The starting design is an antibody Fv that sits across two patches of a bacterial DUF2442 domain-containing protein, its heavy chain against acidic strands and its light chain against a largely hydrophobic, helical stretch. All structures and changes in binding here come from computation, not measurement.

Target: MIQGKSVEINENYLQIEVMDGRIISIPLSWYTPLVLASSEQREQFRFIARNTMIEWEDLDLHLDIEEMFRVNLEQAA

Starting design: VH: QVQLQQWGAGLLKPSETLSLTCAVYGGSLRYNYWSWIRQPPGKGLEWIGEINTRLTPKYNPSLKSRVTMSVDTSKNQFSLKVSSVTAADTAVYFCARAKGDFNAMDVWGKGTTVTVSS VL: QSVLTQPPSASGTPGQRVSISCSGSSSNDELLVVWWYQQLPGTAPKLLIFADDFRPSGVPDRFSGSKSGTSASLAISGLRSEDEADYYCAAIISSTPLLVFGTGTKVTVL

This is the structural model for those sequences.
Amino acid sequence: MIQGKSVEINENYLQIEVMDGRIISIPLSWYTPLVLASSEQREQFRFIARNTMIEWEDLDLHLDIEEMFRVNLEQAA
Amino acid sequence: QVQLQQWGAGLLKPSETLSLTCAVYGGSLRYNYWSWIRQPPGKGLEWIGEINTRLTPKYNPSLKSRVTMSVDTSKNQFSLKVSSVTAADTAVYFCARAKGDFNAMDVWGKGTTVTVSS
Amino acid sequence: QSVLTQPPSASGTPGQRVSISCSGSSSNDELLVVWWYQQLPGTAPKLLIFADDFRPSGVPDRFSGSKSGTSASLAISGLRSEDEADYYCAAIISSTPLLVFGTGTKVTVL
Repeated sequence: MIQGKSVEINENYLQIEVMDGRIISIPLSWYTPLVLASSEQREQFRFIARNTMIEWEDLDLHLDIEEMFRVNLEQAA
Repeated sequence: QVQLQQWGAGLLKPSETLSLTCAVYGGSLRYNYWSWIRQPPGKGLEWIGEINTRLTPKYNPSLKSRVTMSVDTSKNQFSLKVSSVTAADTAVYFCARAKGDFNAMDVWGKGTTVTVSS
Repeated sequence: QSVLTQPPSASGTPGQRVSISCSGSSSNDELLVVWWYQQLPGTAPKLLIFADDFRPSGVPDRFSGSKSGTSASLAISGLRSEDEADYYCAAIISSTPLLVFGTGTKVTVL
């Protein structure tokens, strides 16, 4: 079980730190709702499901942190 | 690994309602986006709509008056209905999974051929 | 209704490079996010390129995508007979933030 600790977003990437100290950076363009969102909307997130998921309620976006680690390892170019 | 199995009636008369079902294996309906796409014979792909992570649909504006998408969480299935069909609704219909709103559709069903007769 | 226009066909011989364009119907239709799908005859589409220019695992690096303002392009280098398929772009367009598919391009390997 991978649990999120913090999230940072800029115009280029989504960065997630997890409780065990690992950090993942994913191109923001992978997540269309974040691309289309304002900076204020991007900052309106919370961890849910015992910190295993990130929710942007106003964007209707839910990301599974463990899946993001698996996909990032397979997609890194 | 998510897999999709789809089915439904393949031959309809004009004015009937098209009804298709897609079963999801190896994943939950929640926290994914579930889409329907169609392809008329010899033509390109047309997005019909998607069900978001809160199981609420969004539809292609050109079809929204006739389209209803729904879920059955107990069976891990989602469904498409298209009312008042005509010959223009003859197509192969696909269900698909996306990992975010309008994100990549990385898992597809095999398609269901629907023919609307005269 | 927004439309993404692709050439109806493209062709090449084995080893050549083929490019497929994808553009909005208006000069004001900026492509915000672009995807490409490959459809082999008689099969469902398969994701080929996402987020403008990223390849999913298992897609050869001879497939590449690019995007510039109102247009996008898929390139197939080192063309092979197994690349004979229909190719569709899909995009979110600035004028209508909903998914739109391109008109499709049939690629023939001569």

Binder residues carry H: or L: and are numbered sequentially along each chain; target residues have no prefix. H:Y33, H:N52 and H:T53 hydrogen-bond to D60, H:R54 forms salt bridges with E55, E57 and D60, H:K99 pairs with E67, and H:Y31 rests on M53 and H62. L:F50, L:A51 and L:F54 gather around W30, while L:V33 meets V35 and L:I92 meets L36. Each variant is compared with the parent sequence, the best design so far.

The first variant, L:V33->S with L:P56->H, is predicted to weaken binding. Serine takes away nonpolar surface that CDR-L1 offers V35, whereas the proline has no lasting target contact. That makes the valine's loss the likelier cause, but the variant cannot be placed reliably on the target.

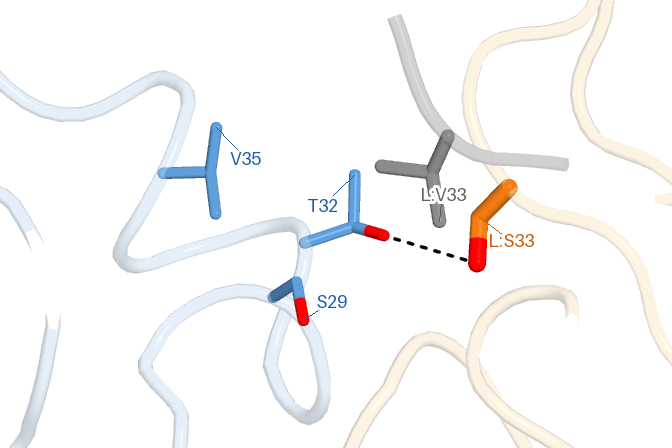
L:V33->S beside S29, T32 and V35, with the old side chain gray, the new one orange and target residues blue. Only one of the repeated predictions is pictured each time, with dashes for its possible hydrogen bonds; the description keeps to bonds found in a majority of the models.

L:L32->W is predicted to be deleterious. This CDR-L1 leucine only grazes L36, and with tryptophan the model settles on no clear arrangement. The indole may be too bulky here.

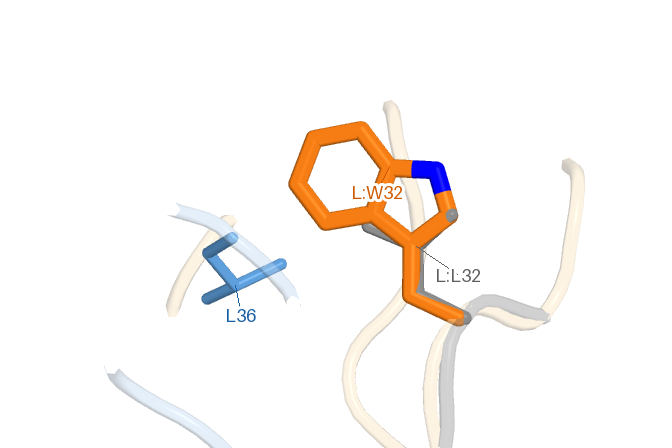
L:L32->W near L36, with the variant laid onto the parent's pose.

Combining H:Y31->K with L:F50->W is predicted to weaken binding. The first removes a ring lying against M53 and H62; the second enlarges a framework ring against W30. Either could spoil the packing, and the new complex is too uncertain to say which.

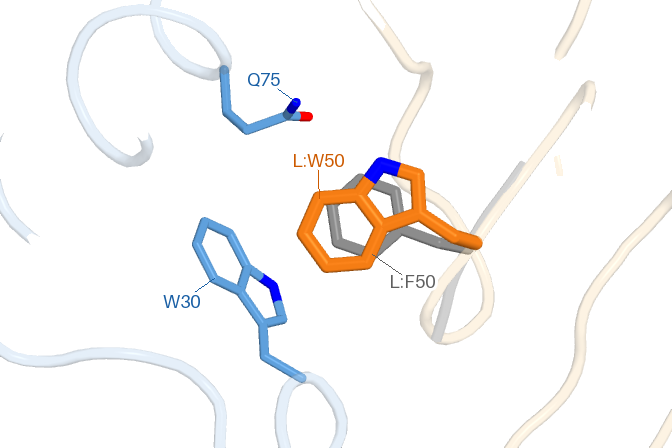
L:F50->W with W30 and Q75.

For H:Y33->F, the prediction is weaker binding. This CDR-H1 tyrosine hydrogen-bonds to the backbone of D60, and phenylalanine lacks only its hydroxyl. Although the variant's placement is unresolved, so small a change suggests that the bond matters.

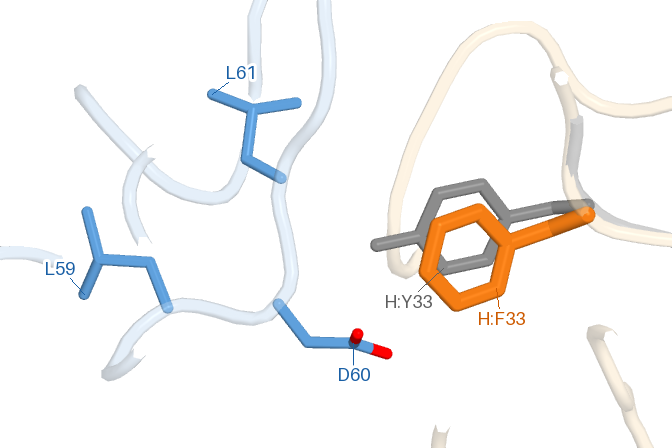
H:Y33->F near L59, D60 and L61, superimposed on the parent's pose.

H:T53->Q, in CDR-H2, is predicted to be neutral. Threonine hydrogen-bonds to D60, and glutamine could also act as a donor, but there is no dependable model to show whether it does. The substitution is not kept.

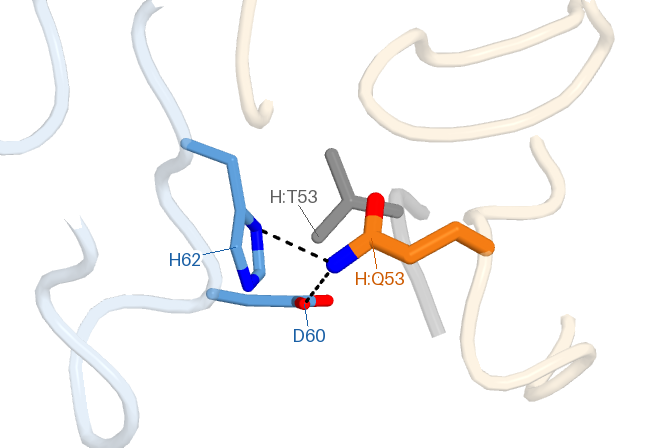
H:T53->Q beside D60 and H62.

Together, H:Y31->H and L:V33->L are predicted to be deleterious. The ring that meets M53 and H62 becomes smaller and more polar, while the side chain facing V35 grows and branches differently. Shape may matter at either site, though the new contacts remain unknown.

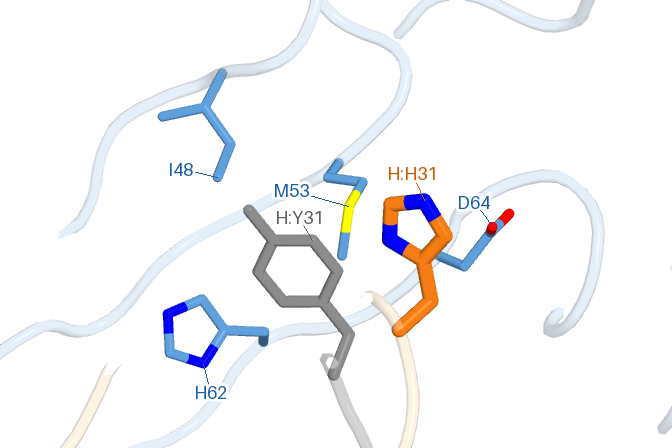
H:Y31->H among I48, M53, H62 and D64.

Binding is predicted to weaken with L:A51->E. The CDR-L2 alanine sets its methyl against W30. No trustworthy arrangement emerges for glutamate, whose length and charge presumably fit poorly against the indole.

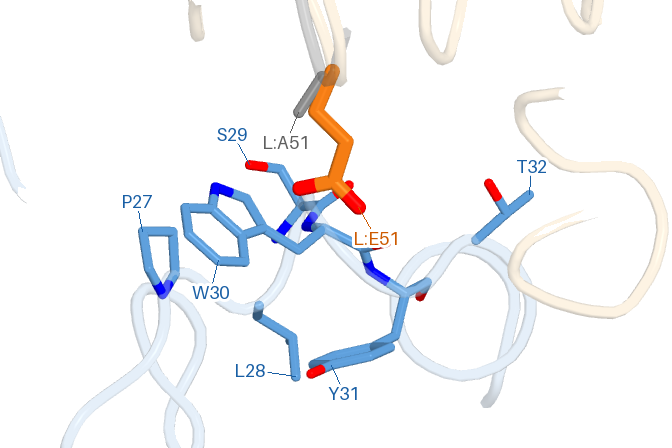
L:A51->E with P27 through T32, overlaid on the parent's pose.

The pair L:V33->I and L:F54->I is predicted to weaken binding. One adds a carbon next to V35; the other replaces a flat ring against P27 and W30 with a branched chain. Lost aromatic packing is plausible, but the variant's geometry is uncertain and neither substitution is tested alone.

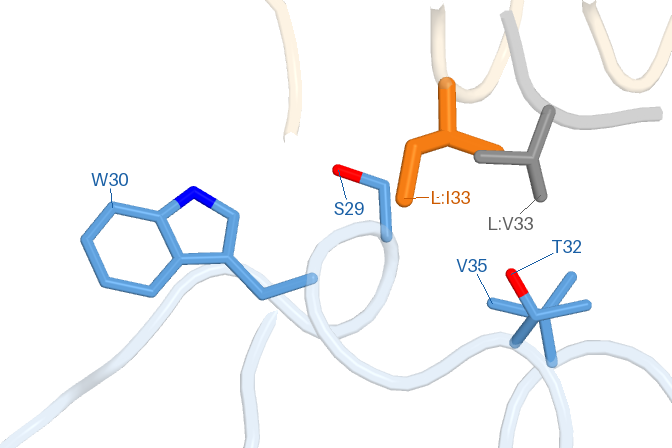
L:V33->I with S29, W30, T32 and V35.

H:N52->S is predicted to strengthen binding greatly, and this variant becomes the parent sequence. Serine keeps asparagine's hydrogen bond and close contact with D60, so the differences lie nearby. H:R30 gains a salt bridge to D60 and a hydrogen bond to H62, and the H:T53 backbone now bonds to D60, while H:R54 gives up its salt bridges to E57 and D60. The shorter side chain probably lets CDR-H1 and CDR-H2 settle better around the aspartate.

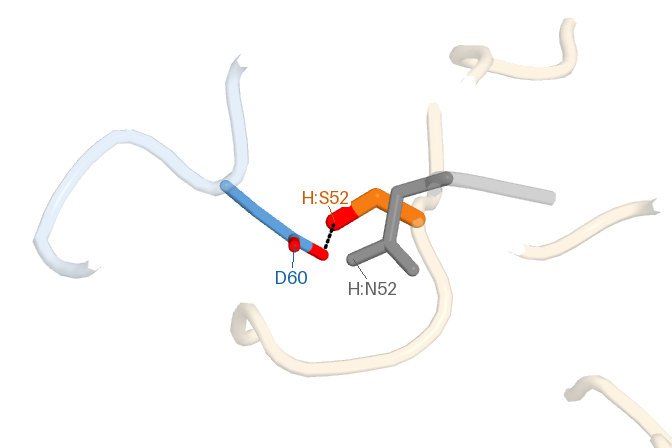
H:N52->S next to D60.

L:D52->N is predicted to leave binding about the same, and is not carried forward. The CDR-L2 aspartate has no stable partner on the target and asparagine merely brushes S29, consistent with a peripheral site where charge matters little.

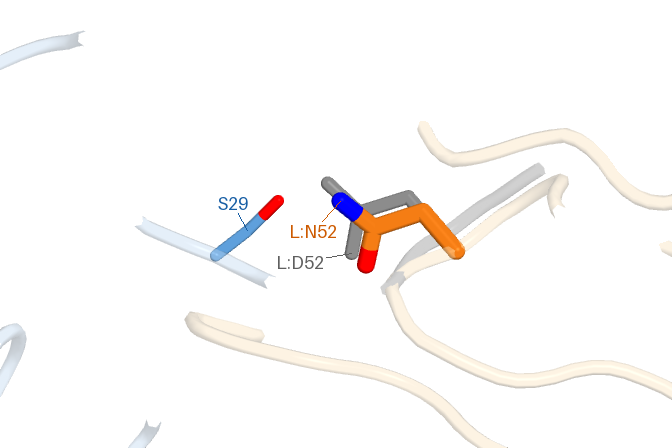
L:D52->N next to S29.

H:F102->H is predicted to be strongly deleterious. In CDR-H3, phenylalanine lies against W30 and V71, whereas histidine meets P33 instead. The H:R30 bond to H62 also disappears, as do the H:S52 packing and H:T53 backbone bond at D60. The more polar ring seems ill suited to the hydrophobic surface around W30.

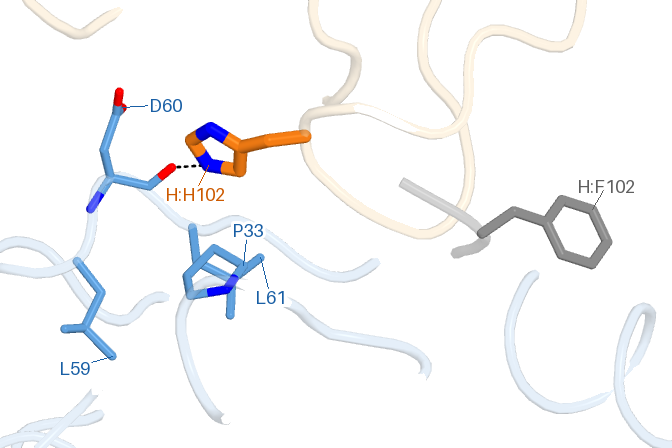
H:F102->H with P33, L59, D60 and L61, the old binder laid onto the new pose.

With L:L32->A and L:V33->H, binding is predicted to weaken sharply. Alanine trims a marginal contact with L36, and histidine puts a larger, polar ring where valine meets V35. The latter looks more disruptive, but without a reliable complex that remains a guess.

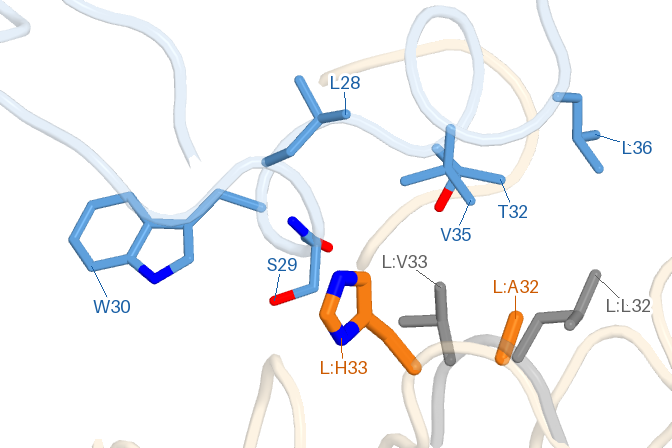
L:V33->H and L:L32->A near W30, T32, V35 and L36, superimposed on the parent's pose.

H:Y31->H plus L:I92->H is predicted to weaken binding considerably. H:H31 stays against H62 and hydrogen-bonds to it but leaves M53; in CDR-L3, L:H92 keeps isoleucine's contact with T32 and adds L36. H:R54 regains E57, yet H:R30 loses its salt bridges to E55 and D60 and its bond to H62. These losses may outweigh the gains, though neither histidine can be singled out.

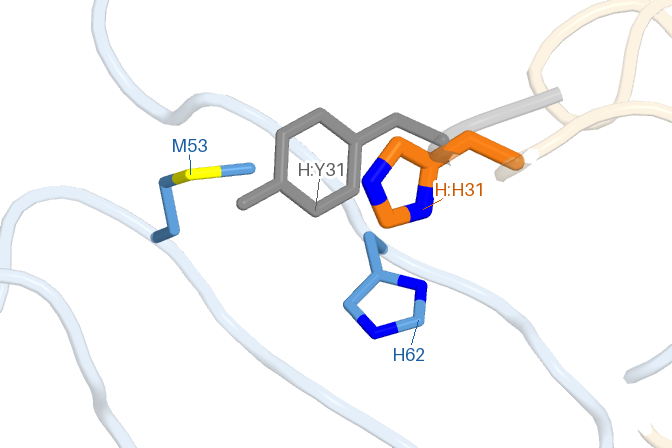
H:Y31->H with M53 and H62.

H:L55->Y is predicted to be highly deleterious. This CDR-H2 leucine nestles against L59 and D60. Tyrosine lies along D60, L61 and H62 and hydrogen-bonds to E55 and the L61 backbone, but the binder shifts. H:Y33 gains a bond to the H62 backbone, while H:R30 loses its links to E55, D60 and H62, and H:R54 approaches the like-charged R46. The larger ring apparently makes its contacts at its neighbours' expense.

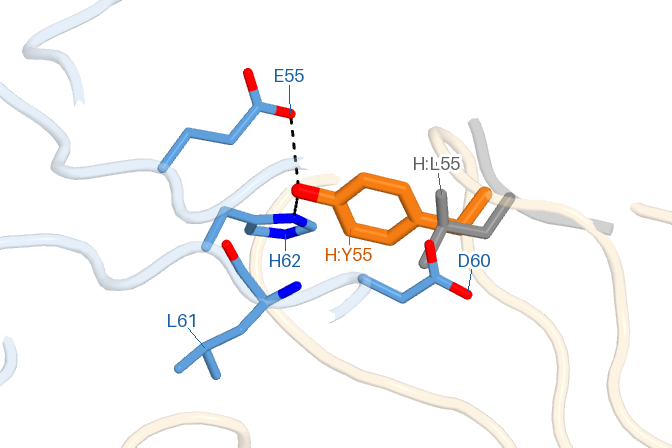
H:L55->Y with E55, D60, L61 and H62, the old binder overlaid on the new pose.

H:F102->P with L:P97->K is predicted to strengthen binding substantially, and both enter the parent sequence. H:P102 keeps the W30 contact while giving up V71, and in CDR-L3 lysine lies against L36, which the old proline only skims. H:D101 gains a hydrogen bond to the target's Y31, although H:Y31 leaves M53, and D60 loses its H:Y33 packing and H:T53 backbone bond. Proline may stiffen CDR-H3 usefully, and lysine's aliphatic stem may cover L36, but their contributions cannot be separated.

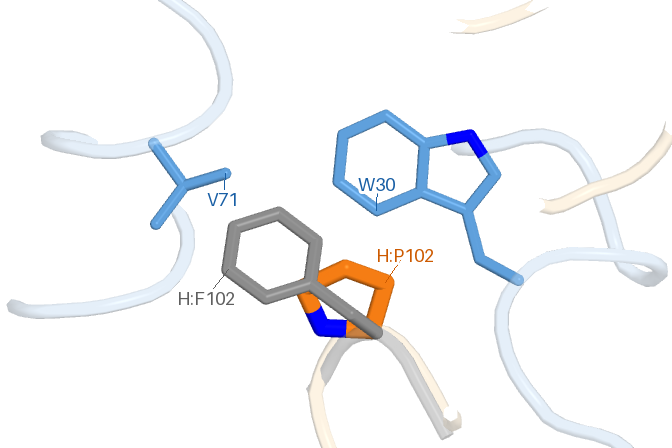
H:F102->P with W30 and V71.

The best design overall carries H:N52->S, H:F102->P and L:P97->K. It is predicted to bind far more strongly than the start, through a confidently modelled interface.

Final design: VH: QVQLQQWGAGLLKPSETLSLTCAVYGGSLRYNYWSWIRQPPGKGLEWIGEISTRLTPKYNPSLKSRVTMSVDTSKNQFSLKVSSVTAADTAVYFCARAKGDPNAMDVWGKGTTVTVSS VL: QSVLTQPPSASGTPGQRVSISCSGSSSNDELLVVWWYQQLPGTAPKLLIFADDFRPSGVPDRFSGSKSGTSASLAISGLRSEDEADYYCAAIISSTKLLVFGTGTKVTVL

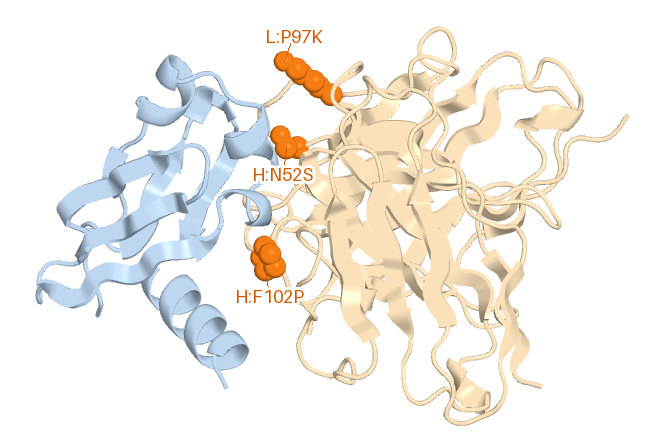
The whole final complex, with the target pale blue, the binder pale orange and side chains that differ from the start as orange spheres.

On the target's strands, the predictions favor a compact polar network around D60: a small serine at H:52, a tyrosine hydroxyl at H:33 for the target backbone, and arginine at H:30 bridging E55 and D60, flanked by leucine at H:55 and tyrosine at H:31. On the helical patch they favor nonpolar surface, with L:F50, L:F54, the small L:A51 and H:P102 around W30, L:V33 at V35, and L:I92 and L:K97 at L36. H:D101 and H:N103 add hydrogen bonds to the target's Y31 and T32, respectively. Several of these preferences rest only on modelled contacts or paired substitutions. The predictions argue against charged or polar replacements facing W30, bulky rings at L:32 or H:55, and new local contacts that cost H:R30 its salt bridges.